# Substitutions in a minibinder against a cytidyltransferase-like protein

The target was a cytidyltransferase-like domain-containing protein, or possibly one domain of it, with this sequence: MMRKIIVTSGYFNPLHMGHIELMERAKKLGDILVVIVNNDEQVRVKGSISFMSEQERMRIIKGLKYPDEVILSVDKDSSVARSLELVCKMYPGKIFFAKGGDRNISNIPESEKIVCEKFGIEVINNVGEKIQSSSWLLKKIKEMKES

The binding site spanned strand residues E69 to L72, a loop carrying V74 and K76, and a helix presenting R82, L86, K89 and M90, followed by Y91 and P92. It mixed hydrophobic side chains with charged ones.

The starting design was a 65-residue minibinder: DFDDFDYDFDEDFDDEELVVIYTWLYMKYGEKYYRNGKSPKLARKVKKLGKKAKKYAKKVKAKKQ

A model of the two together, with the target as the first chain:
């Protein structure tokens, strides 16, 4: 039986509770959670300053309850496309790329779309939020008719 | 359970990427070797990964000169 590998990524510069909630929800979707930590060069490319070094951020993420594997991004641009390819080659199983909706960003970079398509990675947008929001919202609408 | 991969990344990634990959793998398997199971298989894997990390680090350094 093929293992379900859930992959998520982030800068974690700094880590906040939204990141932890995403990881918790992502872990529940599969067997193994792999977290890609954006490197310091990517922080610079984004136009930010590293609040904590990539090694500090890696160590912090490794200490969290939900990640099973933590890797440093090998990408040089603002995507994790090369890192996704690395994950596919390192970890046997069905790969799912879990994206959060914490900034209303529903689209992934084109390079990530290309890699996901090439390697059969299934993208799960708005992890837990989209499915829960739809069902929960419908339930809430039905409940409002009672009051 | 992912400790037993046997894939060569050299043809799929560029020199700078390979420095990152092989350095990370060297540290990961080196830690595993010292904490539990100082097996000859793990020792050989750690040595191979270290050699690859050094190889690509030298190639990247040479390009910056």
């Amino acid at each position: 039986m093929m293992r379900k590998i859930i992959v998520t990524s982030g800068y974690f510069n700094p880590l906040h509770m939204g990141h932890i909630e995403l990881m918790e929800r992502a872990k529940k979707l599969g067997d193994i959670l792999v977290v890609i930590v954006n490197n310091d060069e990517q922080v610079r490319v984004k136009g930010s300053i590293s609040f904590m070094s990539e090694q500090e951020r890696m160590r912090i993420i490794k200490g969290l309850k939900y990640p099973d594997e933590v890797i440093l991004s090998v990408d040089k641009d603002s995507s994790v496309a090369r890192s996704l390819e690395l994950v596919c080659k390192m970890y046997p199983g069905k790969i799912f790329f879990a994206k959060g909706g914490d900034r209303n960003i529903s689209n992934i970079p084109e390079s990530e779309k290309i890699v996901c398509e090439k390697f059969g990675i299934e993208v799960i947008n708005n992890v837990g939020e989209k499915i829960q929001s739809s069902s929960w919202l419908l339930k809430k609408i039905k409940e409002m008719k009672e009051s | 359970d992912f400790d037993d991969f046997d894939y060569d990344f050299d043809e799929d990634f560029d020199d700078e990427e390979l420095v990152v990959i092989y350095t990370w793998l060297y540290m990961k398997y080196g830690e595993k070797y010292y904490r539990n199971g100082k097996s000859p298989k793990l020792a050989r894997k750690v040595k191979k990964l270290g050699k690859k990390a050094k190889k690509y680090a030298k190639k990247v350094k040479a390009k910056k000169q």

All structures and effects on binding described here came from computer prediction, not from laboratory measurement. Each mutant was compared with the best design up to that point, called the parent.

1. F9->D changed a binder loop residue that lay against the target's L86, K89 and M90. Our model suggested that the substitution hindered recognition of the target, and the parent was kept. The mutant had no reliable bound structure, but a short, charged aspartate was probably a poor replacement for a ring covering leucine and methionine.

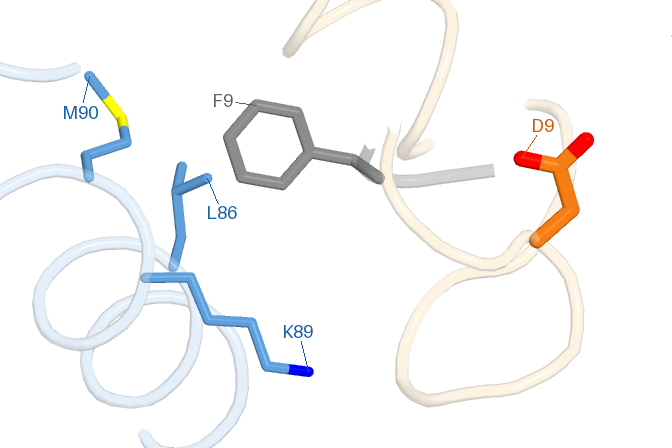
F9->D laid onto the parent's pose, with the old side chain in gray, the new one in orange and the target's L86, K89 and M90 in blue. Dashes in these pictures mark polar contacts in a single prediction; the description keeps to bonds found in a majority of the models.

2. E17->W replaced a glutamate in the binder's first helix that touched the target's V74 and formed a salt bridge with its R82. The mutant was predicted to bind less strongly than the parent and was set aside. Its position on the target was uncertain. Tryptophan cannot supply a negative charge to pair with arginine, which may explain the loss.

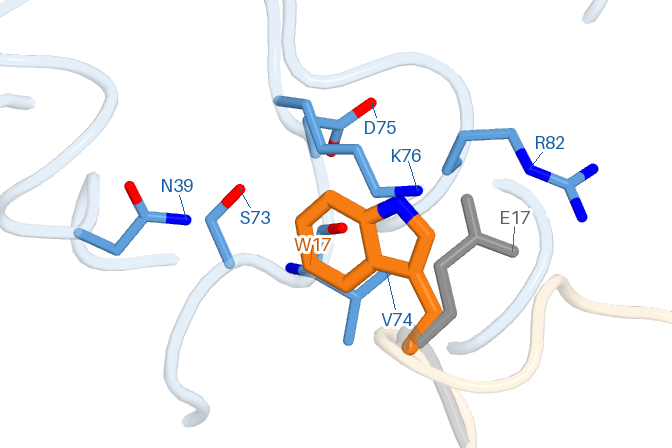
E17->W laid onto the parent's pose, near the target's V74, K76 and R82.

3. F5->I altered a binder loop residue that only grazed the target's M90. For predicted binding, the substitution was highly beneficial, and this mutant became the parent. The isoleucine settled against the target's M90 and Y91, and binder L25 also reached M90. Binder F2 lost its contact with target P92, while binder D12 no longer sat near the like charge of target E85. A compact, branched side chain apparently fitted here better than a flat ring.

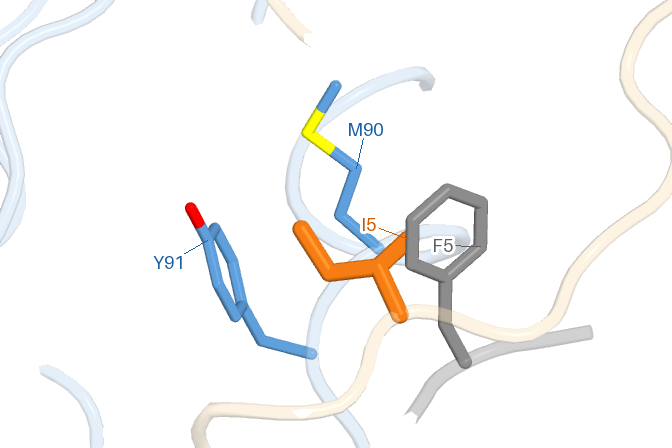
F5->I beside the target's M90 and Y91.

4. I5->W exchanged that isoleucine, which rested on the target's M90 and Y91, for tryptophan. Modelled recognition was far poorer than in the parent, so I5 stayed. No dependable pose emerged. Since both phenylalanine and tryptophan trailed isoleucine, the spot may have been ill suited to bulky aromatics.

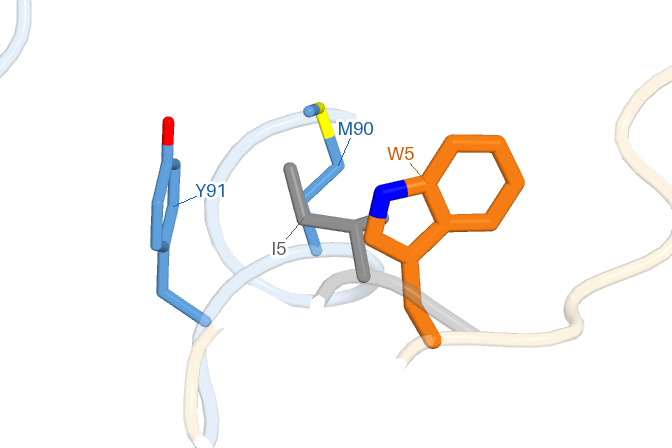
I5->W beside the target's M90 and Y91.

5. Y7->F and K55->Q came together. Binder loop residue Y7 leaned on the target's K89, while K55, in the binder's second helix, had no consistent contact. Following these substitutions, predicted binding was greatly reduced, and neither was kept. The model could not place the mutant with confidence, and the cost of removing the tyrosine hydroxyl could not be separated from that of removing the lysine's charge.

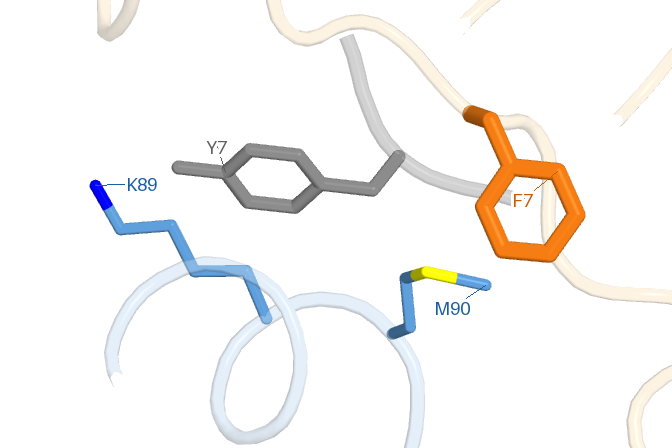
Y7->F near the target's K89 and M90.

6. E17->A trimmed the binder glutamate that touched target V74 and paired with target R82. The parent was expected to be the better binder by a wide margin, and it remained in place. There was no trustworthy pose to inspect. With both a small and a large neutral replacement faring worse, the missing salt bridge was a likelier common cause than size.

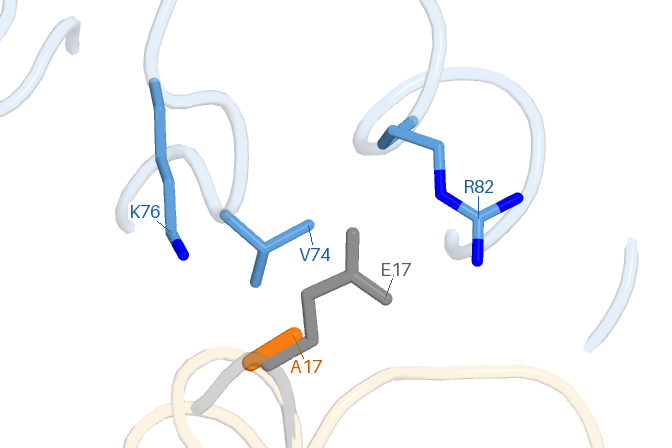
E17->A with the target's V74, K76 and R82.

7. Y7->F was paired with W24->Y. Binder Y7 contacted target K89, while W24, in the first helix, lay against the target's V70, I71 and M90 and hydrogen-bonded to the V70 backbone. Our model suggested that the pair severely hindered recognition, and both were dropped. The binding geometry was unresolved. Tyrosine may have failed to reproduce the tryptophan's fit, but this mutant could not assign the loss to either substitution.

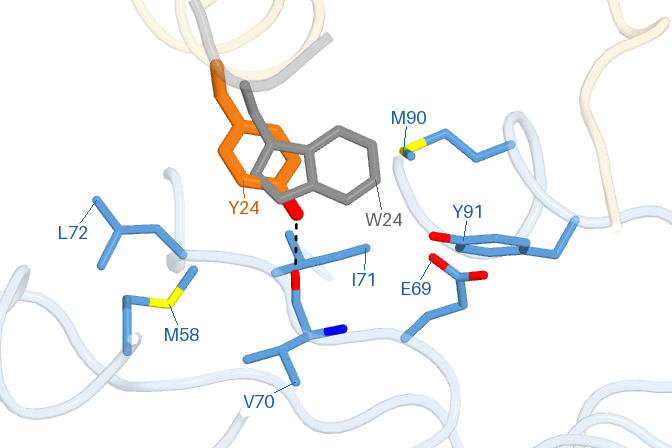
W24->Y among target residues including V70, I71 and M90.

8. Y7->E and D14->Q changed two binder loop residues, the first touching target K89 and the second forming a salt bridge with target K76. The mutant was computed to bind much less strongly than the parent and went no further. E7 only brushed K89, Q14 only brushed target R82, and binder E16 also lost its salt bridge to K76. Weaker packing and lost charge pairing could both have contributed. Putting an acid near a lysine had not been enough to create a salt bridge.

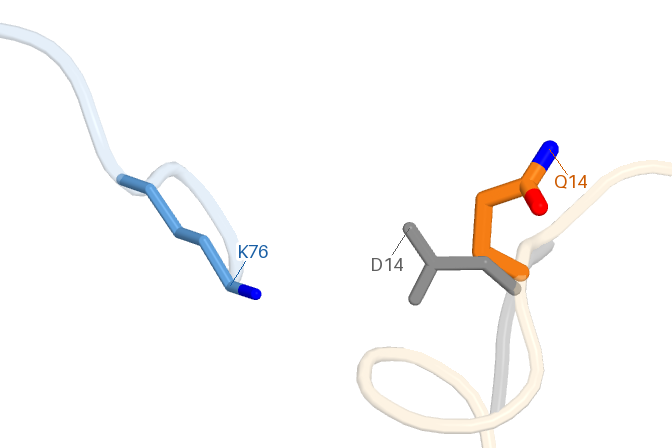
D14->Q beside the target's K76.

9. I21->G removed a side chain in the binder's first helix that sat against target L86. For predicted binding, this was very harmful, and I21 was retained. The model found no convincing bound arrangement. Glycine offers no side chain for hydrophobic packing and tends to destabilize helices, and either effect could have mattered.

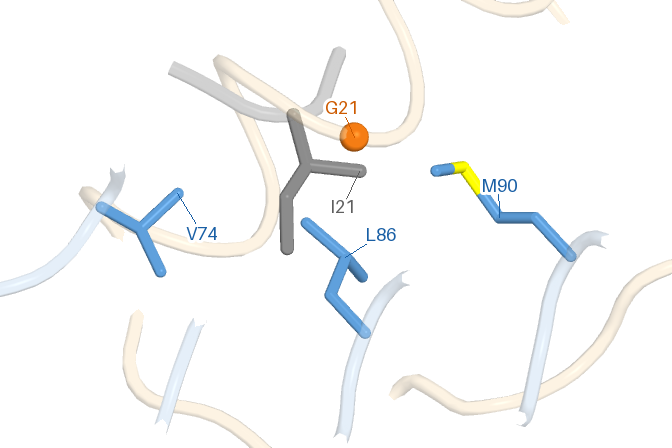
I21->G facing the target's V74, L86 and M90.

10. Y7->G took away the binder ring that leaned on target K89. In this mutant, modelled recognition was poorer than in the parent, which was kept. Glycine made no lasting contact with the target, although binder D1 gained a salt bridge with target R3. That pairing apparently did not make up for the lost packing or for a more flexible loop.

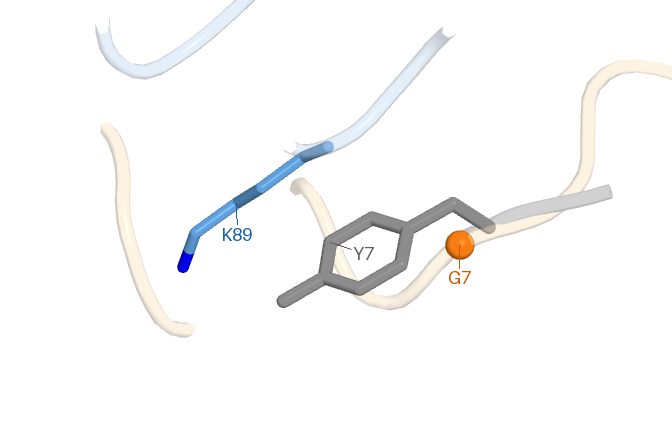
Y7->G beside the target's K89.

11. V20->R changed a residue in the binder's first helix that touched the target's L72 and V74. Following the substitution, predicted binding was enhanced, and the mutant became the parent, now carrying I5 and R20. The arginine gave up L72 but kept V74, reached target N39 and formed a salt bridge with target E54. Its long hydrocarbon stem probably preserved some packing while delivering a positive charge to an acid beyond valine's reach.

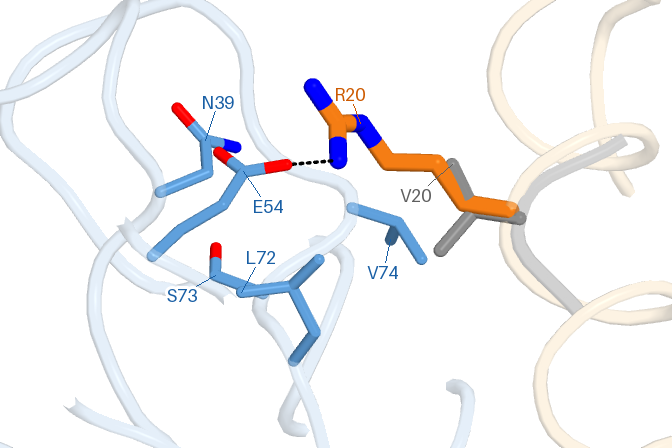
V20->R with the target's N39, E54, L72 and V74.

12. W24->Y was next made alone. In this parent, the binder's tryptophan contacted the target's E69, V70, I71 and M90 and hydrogen-bonded to the V70 backbone. The parent was predicted to remain the better binder, so the substitution was discarded. Tyrosine kept I71 and M90 and made hydrogen bonds to the target's E69 and Y91, but it lost V70, and binder I5 lost Y91. The new bonds may not have repaid the lost packing and the cost of stripping water from a hydroxyl.

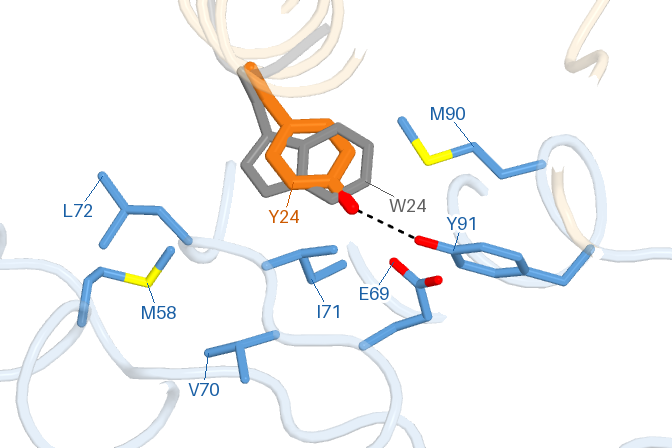
W24->Y with the target's E69, V70, I71, M90 and Y91.

13. W24->F and L49->Y changed that same tryptophan, on the target's strand and M90, along with a leucine in the binder's second helix that had no regular target contact. Our model suggested that the pair enhanced recognition, and both substitutions entered the parent. F24 nestled against the target's M58, V70 and I71, while Y49 made no persistent contact. The binder's loop contacts also shifted: I5 traded the target's M90 and Y91 for P92, and Y7 left target K89 to lie on M90 and hydrogen-bond to its backbone. A better hydrophobic fit at position 24 was plausible, but neither substitution was tested alone.

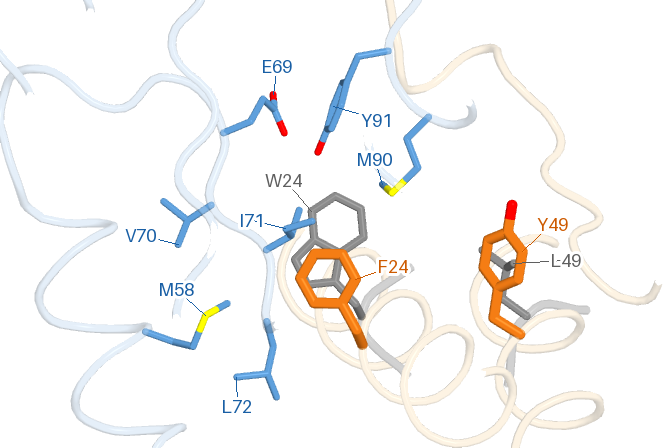
The W24->F, L49->Y mutant, with target residues including M58, V70 and I71.

14. Y7->F and F24->Y removed a hydroxyl from one binder ring and added one to another. Y7 had touched target M90 and bonded to its backbone, and F24 had covered the target's M58, V70 and I71. The mutant was predicted to bind far less strongly than the parent and was not kept. F7 still touched M90 but lacked the hydrogen bond, while Y24 held M58 and I71 and bonded to the V70 backbone. Every mutant containing Y7->F had fallen far behind, hinting that this hydroxyl mattered, although a second substitution was always present.

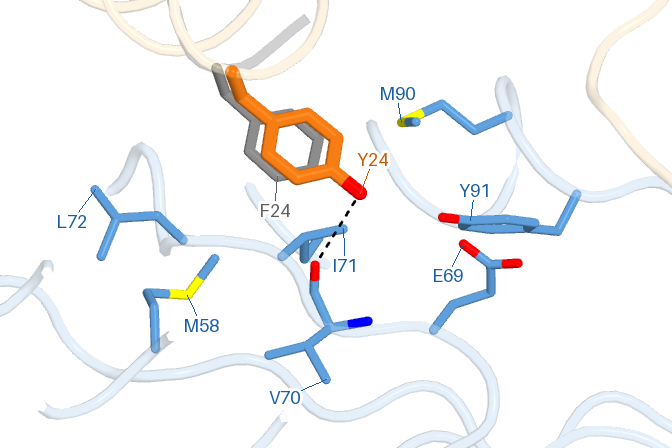
F24->Y near the target's M58, V70 and I71.

15. L25->K replaced a leucine in the binder's first helix that made only glancing contact with target M90. For modelled binding, the substitution was harmful, and L25 stayed. The lysine lay against M90, binder D4 gained the target's M90 and Y91, and binder F2 exchanged target P92 for the target's own I5. Meanwhile, binder Y7 lost both its packing and its hydrogen bond at M90. Charged side chains were probably poorer neighbours for that methionine than the tyrosine had been.

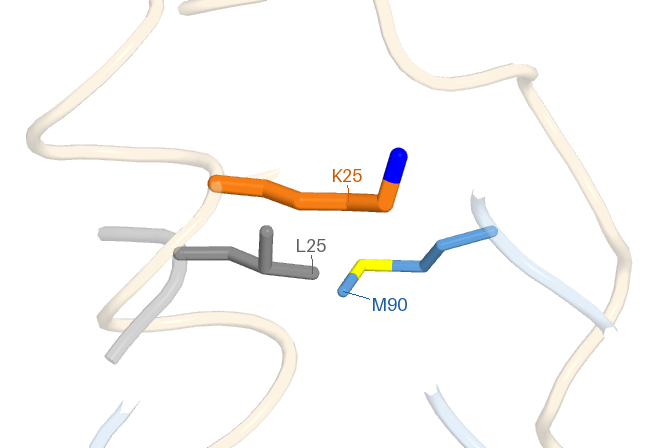
L25->K beside the target's M90.

16. E17->D shortened the binder glutamate that rested against target R82 and formed a salt bridge with it. Predicted recognition was far poorer than in the parent, so E17 was kept. Aspartate only skimmed the target's V74 and R82, with no salt bridge, and the backbone of binder D12 lost its hydrogen bond to R82. Taken with the tryptophan and alanine mutants, this suggested that the position needed both a negative charge and glutamate's reach.

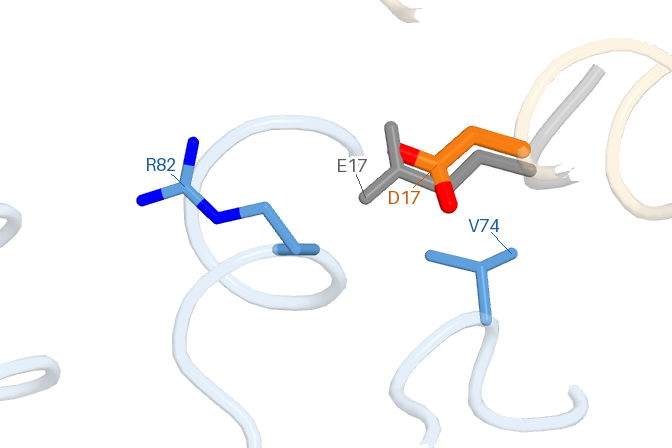
E17->D with the target's V74 and R82.

The best design overall was mutant 13, which carried F5->I, V20->R, W24->F and L49->Y. It was predicted to bind far better than the starting design, and its interface was modelled with confidence.

Its sequence was: DFDDIDYDFDEDFDDEELVRIYTFLYMKYGEKYYRNGKSPKLARKVKKYGKKAKKYAKKVKAKKQ

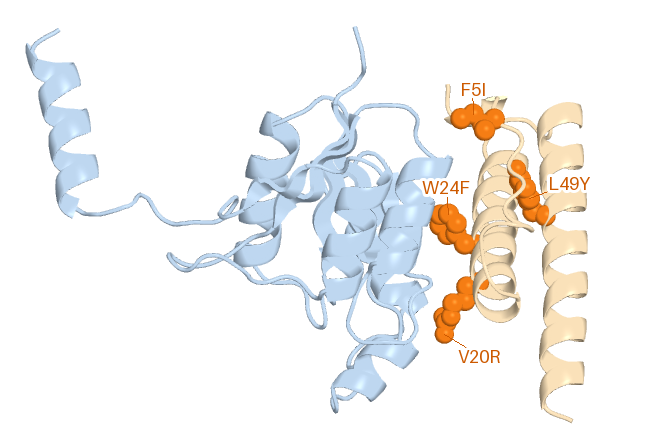
The final complex, with the target in pale blue, the binder in pale orange and the side chains that differ from the start as orange spheres.

The predictions favored a binder that covered the target's hydrophobic surface with well-fitting nonpolar side chains. Binder F9 and I21, along with the untested F13, gathered around target L86. Position 5 did best with isoleucine, near the target's M90 to P92, and position 7 with tyrosine, which ended up hydrogen-bonded to the M90 backbone. At position 24, the best design placed phenylalanine against the target's M58, V70 and I71, though that gain was seen only together with L49->Y.

Around this patch, the predictions favored complementary charges long enough to reach their partners: glutamate at binder position 17 for target R82, and arginine at position 20, which paired with target E54 at first and with target E41 in the final design. Binder D12, E16 and K28 formed salt bridges with the target's K89, K76 and E69, respectively, but were never varied. The binder substitutions to avoid, according to the model, were large aromatics at 5, glycine at 7 or 21, aspartate at 9, a shorter or neutral residue at 17, tyrosine at 24 and lysine at 25.